The target was a RusA family crossover junction endodeoxyribonuclease from an unclassified Collinsella, possibly a single domain of the protein. Its site lay mainly along one helix, with a few neighboring loop and strand residues.

Target sequence: MDIRRLSGRAGIGRARAAAHPVGLPRRARADQGAVLMAGEWSAFLAMPVPTVTHNALEPFMRKGKPSIRKSDELKEAEDRIIARIIAKGVPDKPLGGALRLHVTWCFHVTGDHRQGEPHLTKPDTSNLLKTLEDCLTRCGVIGDDSFICSHDLTKGWSDPQGIYVRVECIGFDSGDGAATIGTGK

Starting minibinder, 92 residues: MRRRRRIRLSRREKKRIVRFARRLGLDLSEEDLEKRKFPSKKPFILLAIMLELSPEEVEEMRRNLGRSKNPRVRSYFRQGERMYREVRRRRR

Predicted starting complex, target first:
Amino acid sequence: MDIRRLSGRAGIGRARAAAHPVGLPRRARADQGAVLMAGEWSAFLAMPVPTVTHNALEPFMRKGKPSIRKSDELKEAEDRIIARIIAKGVPDKPLGGALRLHVTWCFHVTGDHRQGEPHLTKPDTSNLLKTLEDCLTRCGVIGDDSFICSHDLTKGWSDPQGIYVRVECIGFDSGDGAATIGTGK
Amino acid sequence: MRRRRRIRLSRREKKRIVRFARRLGLDLSEEDLEKRKFPSKKPFILLAIMLELSPEEVEEMRRNLGRSKNPRVRSYFRQGERMYREVRRRRR
């Protein structure tokens, strides 16, 4: 975090940032409730990362007419996500305005993979993105998923496994120096 | 203030509660839910969520919702938690 305190290196010649392993923000590792700040919501959803796709749909007959429904596996993934969003706590008012969504899909480290290694197999980073956005909307974290104009999606081999989610409001007064100390609670 | 106002759970809400209870091996049916009078369905939604979570996660949920500044959130959580404890006590 504070690299200048430890090494005093601030130069661009340091390539440490280019080799960033996939990892959780410090607050997510504390397994605390959601972080609620002005214009921001974040939480770590401690659960296995679902591998079902958002278009896992199946045909069925209803009143003699063909229709489409979500698979049981997709419904179960939604339920697990919703339960954990609610359990972490949601803002009193859904976040609005222009939003940026950060998602880190953290897969349990197995086999020859190492902590923080990029995850380079199925599922894609977008696999359940729409489902996650719908869940955030249904739980009241965001007012409308159409407000999300920017995404930062990452997947990696990282324990504890789960889904790190951060929603931030994008505005002209955000981020000028003070945001680097944003220690929500 | 009276919380005796009857409400109906939707088919989807009942299925969610039953599905979560089944995952824990608890005996709860849609008919059990239909026979009860519900002044609000919010506590049953919170019950369904608690049944999906581990006991540790339920305790975290208590810290977040049971101490909410919103008195309705606190009240719905307590009602759901009471039901959760009754469901969990059927371990015999």

The target helix ran from a largely acidic stretch (Asp72, Lys75, Glu76, Asp79), past Arg80 and Arg84, to Lys88, with Ala83, Ile86 and Ala87 forming a nonpolar patch. All structures and binding effects here were computed, and none was tested by experiment. Each step applied several replacements together to the incumbent, the best design so far.

The first step was Glu52Leu/Glu57His/Glu60Gln. Binder Glu52 had formed salt bridges with target Arg80 and Arg84, Glu57 with Arg84, and Glu60 with Lys88. The variant was predicted to lose much of its affinity, and the starting design stayed. It could not be placed reliably on the target, perhaps because so much of the charge complementing these basic residues was gone.

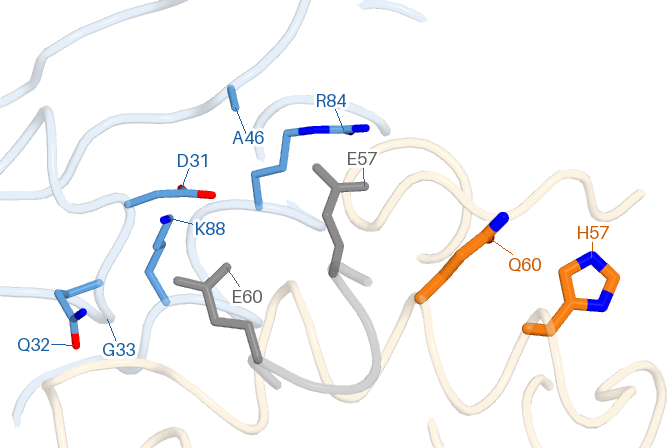
Glu60Gln and Glu57His overlaid on the incumbent's pose near target Arg84 and Lys88, with old side chains gray, new ones orange and target residues blue. These views use one predicted model apiece and draw its polar contacts as dashes; a bond that most other predictions lack is treated as absent in the text.

Phe20Asn/Glu52Asp/Leu65Pro changed the binder's ring against target Asp79, its glutamate beside Arg80 and Arg84, and a leucine that grazed Ile86. In predicted binding, the advantage went to the incumbent by a wide margin. No dependable bound structure emerged. Proline may have disrupted the binder's fourth helix, though its effect was not isolated.

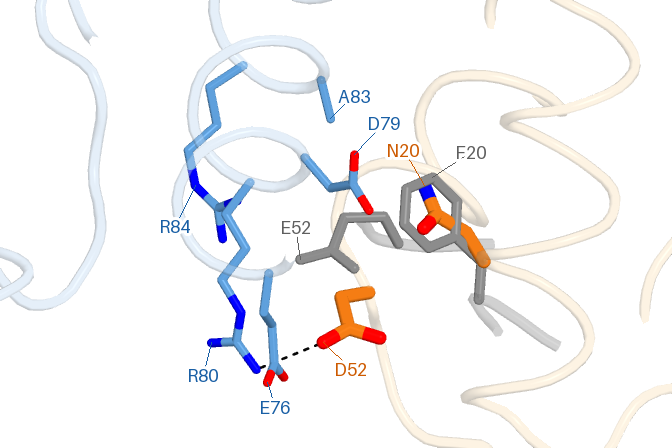
Glu52Asp and Phe20Asn with target Asp79, Arg80 and Arg84.

Arg11Tyr/Glu57Tyr/Glu60Tyr replaced a binder arginine with no steady contact and the glutamates paired with target Arg84 and Lys88. When it was modeled, the complex was strongly destabilized, and the variant was dropped. Its position was uncertain, plausibly because neutral tyrosines could not stand in for the lost charges.

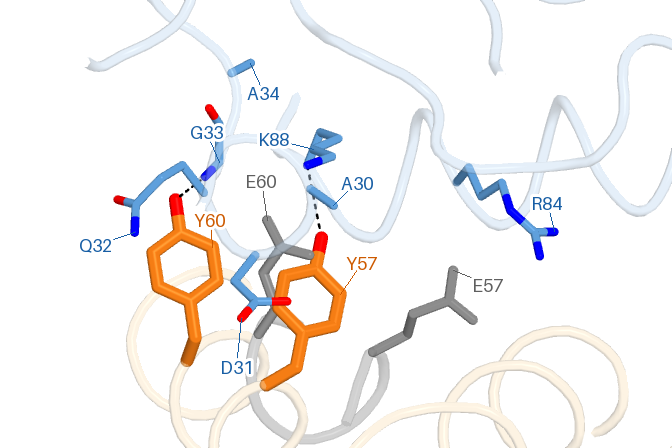
Glu60Tyr and Glu57Tyr near target Gln32, Arg84 and Lys88.

Next came Arg19Asn/Leu53Glu/Glu57Gln. Binder Arg19 had paired with target Asp79, the loop residue Leu53 had rested on Ala83 and Arg84, and Glu57 had paired with Arg84. Relative to the incumbent, the set seemed to disfavor the modeled complex heavily and was discarded. No clear binding mode remained. Lost salt bridges and a charge placed against the nonpolar patch were both possible causes.

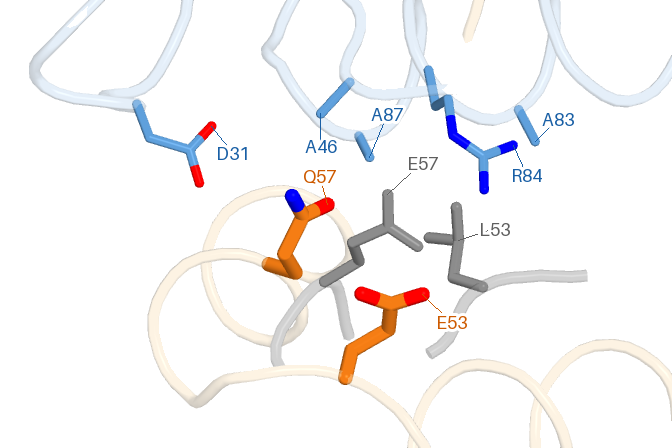
Leu53Glu and Glu57Gln overlaid on the incumbent's pose beside target Ala83, Arg84 and Ala87.

Phe20Met/Glu52Lys/Leu65Met revisited the binder positions facing target Asp79, the arginines and Ile86. Predicted binding stayed about level, so the incumbent was retained. Met20 had no steady partner and Met65 only brushed Ile86, while Lys52 formed a salt bridge with target Glu76, lay against Asp79 and made a backbone hydrogen bond to Arg84. Position 52 apparently did not need an acid, since the target offered either charge within reach.

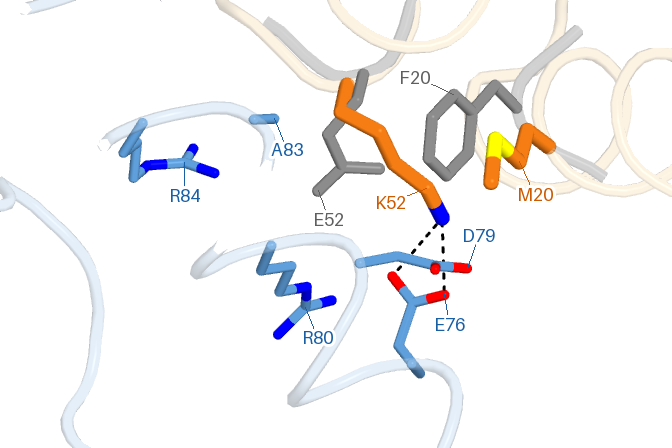
Glu52Lys and Phe20Met with target Glu76, Asp79 and Arg84.

In Glu57Ala/Asn64Lys/Leu65Phe, every replacement fell in the binder's fourth helix. Glu57 had paired with target Arg84, Asn64 had hydrogen-bonded to the backbone of Ala87 and Lys88, and Leu65 had skimmed Ile86. The variant lost a great deal of predicted affinity and was set aside. It had no trustworthy placement, possibly because the polar contacts that located this helix had been removed.

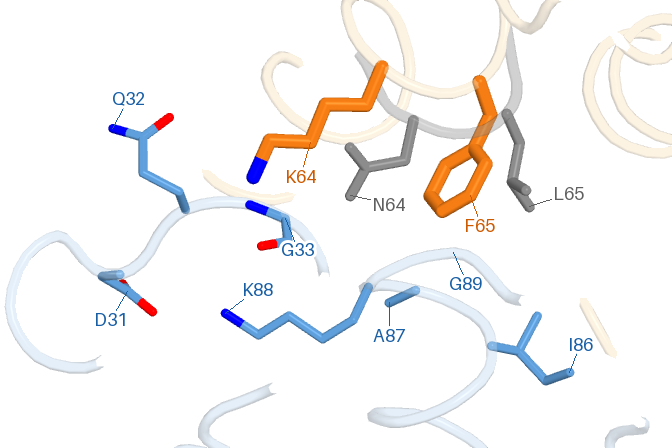
Asn64Lys and Leu65Phe overlaid on the incumbent's pose near target Ile86, Ala87 and Lys88.

Ile45Val/Ile49Ala/Lys69Arg altered two isoleucines in the binder's third helix and a loop lysine. Only Ile49 had steady contacts, with target Ala83 and Ile86. Against the incumbent, the predicted advantage went decisively to the variant, which became the new incumbent. Ala49 kept the same partners, Val45 now reached Ile86, and Arg69 made no lasting contact. Binder Asn64 exchanged its hydrogen bond to the backbone of target Lys88 for one to Gly33. Smaller side chains may have let the helix settle closer to the nonpolar patch, although no single replacement could be credited.

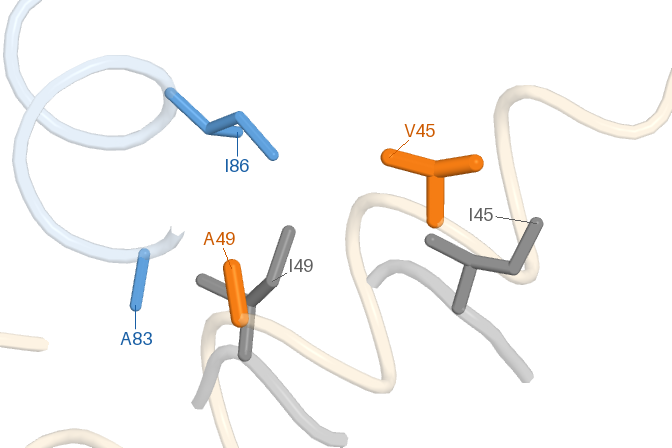
Ile49Ala and Ile45Val with target Ala83 and Ile86.

Arg12Ser/Ala48Met/Met61Leu followed. Binder Met61 had lain against target Ala87, while the other two had no regular partner. When the set was modeled, the complex was stabilized, and all three replacements were carried forward. The binder shifted: Ser12 hydrogen-bonded to target Asp72 and Lys75, Met48 leaned on Asp79, and Leu61 covered Ile86 as well as Ala87. The wider footprint probably outweighed losses such as binder Ala49's contact with Ile86.

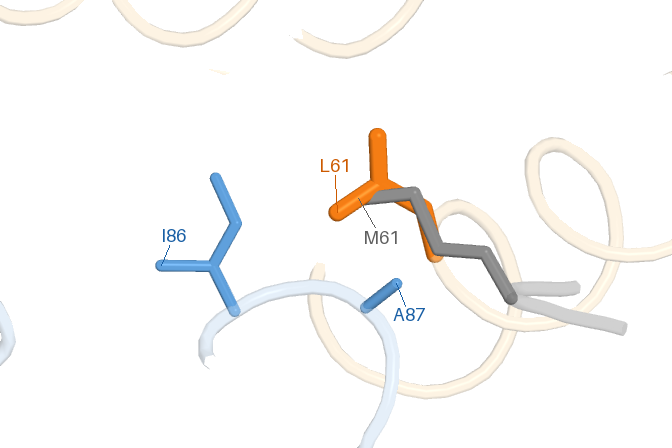
Met61Leu with target Ile86 and Ala87.

Leu24Lys/Lys37Val/Glu52Asn combined two binder positions lacking steady contacts with the glutamate that touched target Arg80, Ala83 and Arg84. Relative to the incumbent, it seemed to leave modeled complex formation essentially unaffected and was not adopted. Lys24 and Val37 found no partners, while Asn52 lay against Arg80 and made a backbone hydrogen bond to Arg84. This again suggested that the glutamate's salt bridges were dispensable.

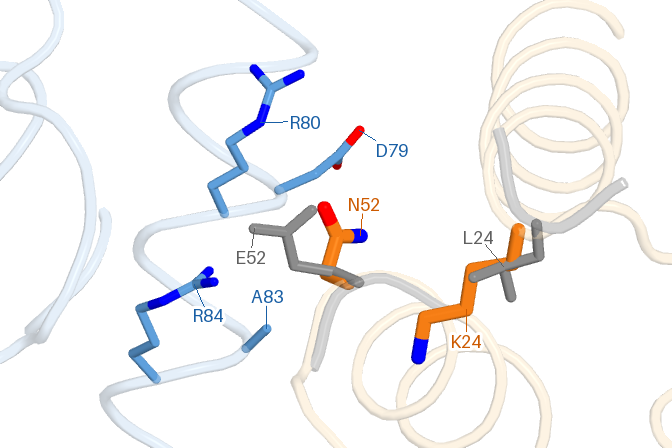
Glu52Asn and Leu24Lys with target Arg80, Ala83 and Arg84.

Arg19Glu/Glu52Val/Leu61Ala changed the same glutamate, along with binder Arg19, by now paired with target Glu76, and Leu61, which covered Ile86 and Ala87. Predicted binding dropped sharply, and the incumbent stood. In a shifted pose, Glu19 had no steady contact, Val52 touched only Ala83, and Ala61 only Ala87. Repulsion from the target's acidic stretch and thinner nonpolar packing may both have contributed.

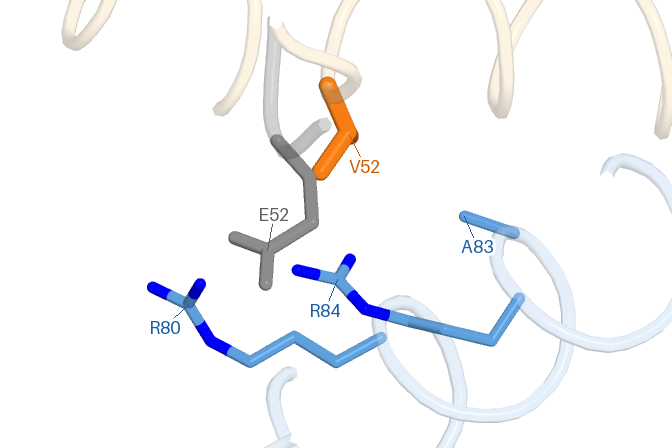
Glu52Val with target Arg80, Ala83 and Arg84.

Before Lys15Pro/Arg19Ala/Asn64Tyr, binder Lys15 had just reached target Asp72, Arg19 had paired with Glu76, and Asn64 had bonded to the backbone of Ala87 and Lys88 while touching Gly89. The variant was predicted to suffer a large loss of affinity and was rejected. Its contacts could not be assigned. Proline in the binder's first helix, the missing charge and a bulky ring in place of the amide were all plausible reasons.

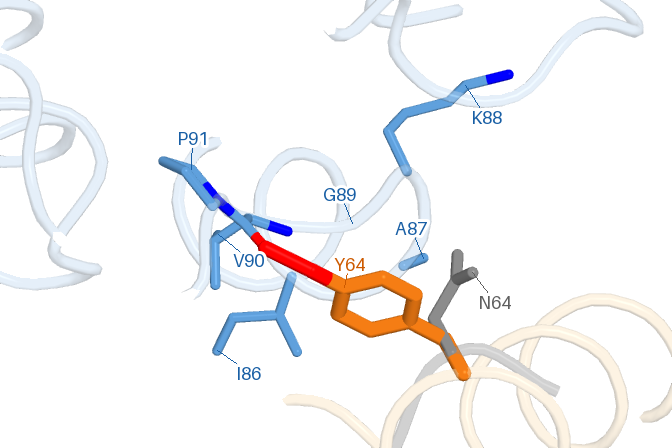
Asn64Tyr near target Ala87, Lys88 and Gly89.

Lys15Gln/Arg19Lys/Leu53Gln replaced the same two first-helix residues and the binder leucine resting on target Ala83 and Arg84. In computed binding, the incumbent held a large advantage and remained. The variant had no well-defined position despite keeping a positive charge at 19. Lysine may have lacked arginine's reach, or glutamine may have packed poorly at 53.

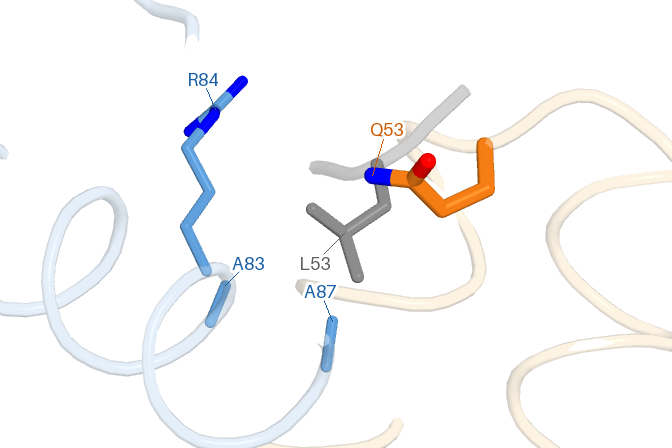
Leu53Gln overlaid on the incumbent's pose beside target Ala83, Arg84 and Ala87.

Phe20Tyr/Leu46Ile/Glu52Ile came next. Binder Phe20 had lain across target Glu76, Asp79 and Arg80, Leu46 had grazed Ile86, and Glu52 still paired with Arg80 and Arg84. When the set was modeled, the complex was stabilized, and the variant became the incumbent. Tyr20 stayed against Glu76 and Asp79 and added a hydrogen bond to Asp79. Ile52 packed against Asp79, Arg80 and Ala83, while Ile46 remained marginal. The new hydroxyl and the nonpolar packing may together have more than repaid the lost salt bridges.

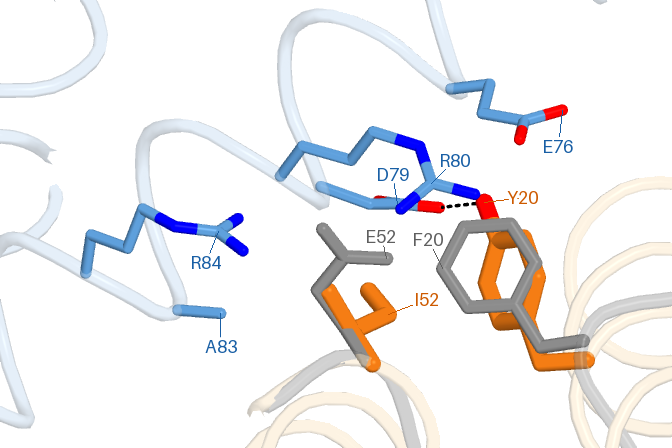
Glu52Ile and Phe20Tyr with target Glu76, Asp79, Arg80 and Ala83.

Leu53Phe/Glu60Ile/Leu61Phe involved the binder leucines over target Ala83, Arg84, Ile86 and Ala87, and the glutamate paired with Lys88. Relative to the incumbent, it seemed strongly to disfavor the computed complex and was not kept. No reliable arrangement was found. The rings may have been too large for the patch, and isoleucine could not supply a salt bridge.

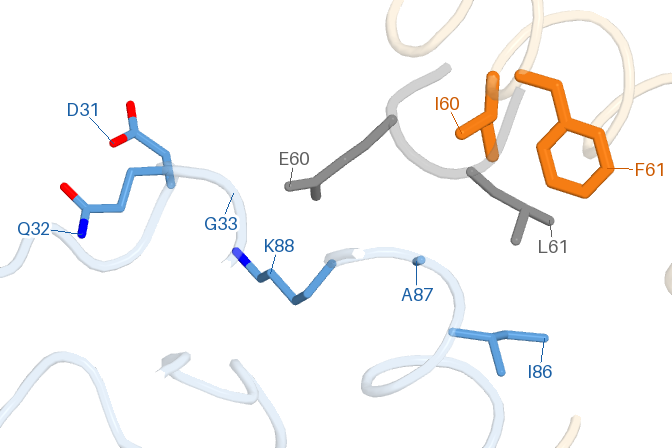
Glu60Ile and Leu61Phe overlaid on the incumbent's pose near target Ile86, Ala87 and Lys88.

Arg16Glu/Ala49Thr/Leu53Ala changed a binder arginine that paired with target Asp79 and lay against Lys75, plus two residues touching Ala83. Predicted binding fell steeply, and the incumbent was kept. The variant could not be positioned with confidence. An acid facing Asp79, crowding at 49 or a gap at 53 could each have been responsible.

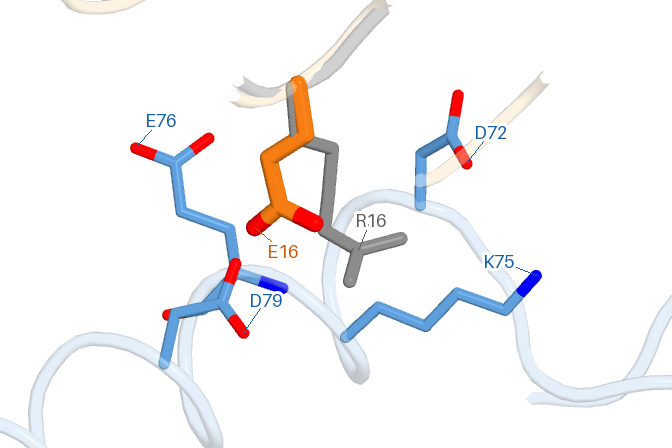
Arg16Glu overlaid on the incumbent's pose near target Lys75, Glu76 and Asp79.

The best design overall came from the thirteenth step and was predicted to bind far better than the start, with a confidently modeled interface. It carried Arg12Ser/Phe20Tyr/Ile45Val/Leu46Ile/Ala48Met/Ile49Ala/Glu52Ile/Met61Leu/Lys69Arg.

Final sequence: MRRRRRIRLSRSEKKRIVRYARRLGLDLSEEDLEKRKFPSKKPFVILMAMLILSPEEVEELRRNLGRSRNPRVRSYFRQGERMYREVRRRRR

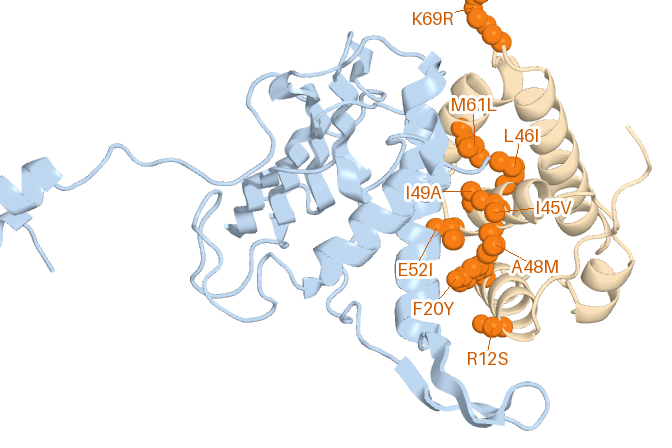
The final complex, with the target pale blue, the binder pale orange and side chains that differ from the start as orange spheres.

The predictions favored a binder that matched the target helix stretch by stretch. At the acidic end, binder Lys15, Arg16, Arg19 and Arg23 supplied positive charge to target Asp72, Glu76 and Asp79, while Ser12 and Tyr20 hydrogen-bonded to Lys75 and Asp79. In the middle, the favored binder side chains were nonpolar and nonaromatic: a small Ala49 against target Ala83, with Met48, Ile52, Leu53, Leu61 and Leu65 covering the surface from Asp79 to Ala87. At the basic end, binder Glu57 and Glu60 met target Arg84 and Lys88, and Asn64 held the target backbone. Binder position 52 accepted varied chemistry. The predictions argued against helix prolines, against removing the charges at binder positions 16, 19, 57 and 60, and against replacing Leu53 or Asn64, although each warning rested on replacements made in combination.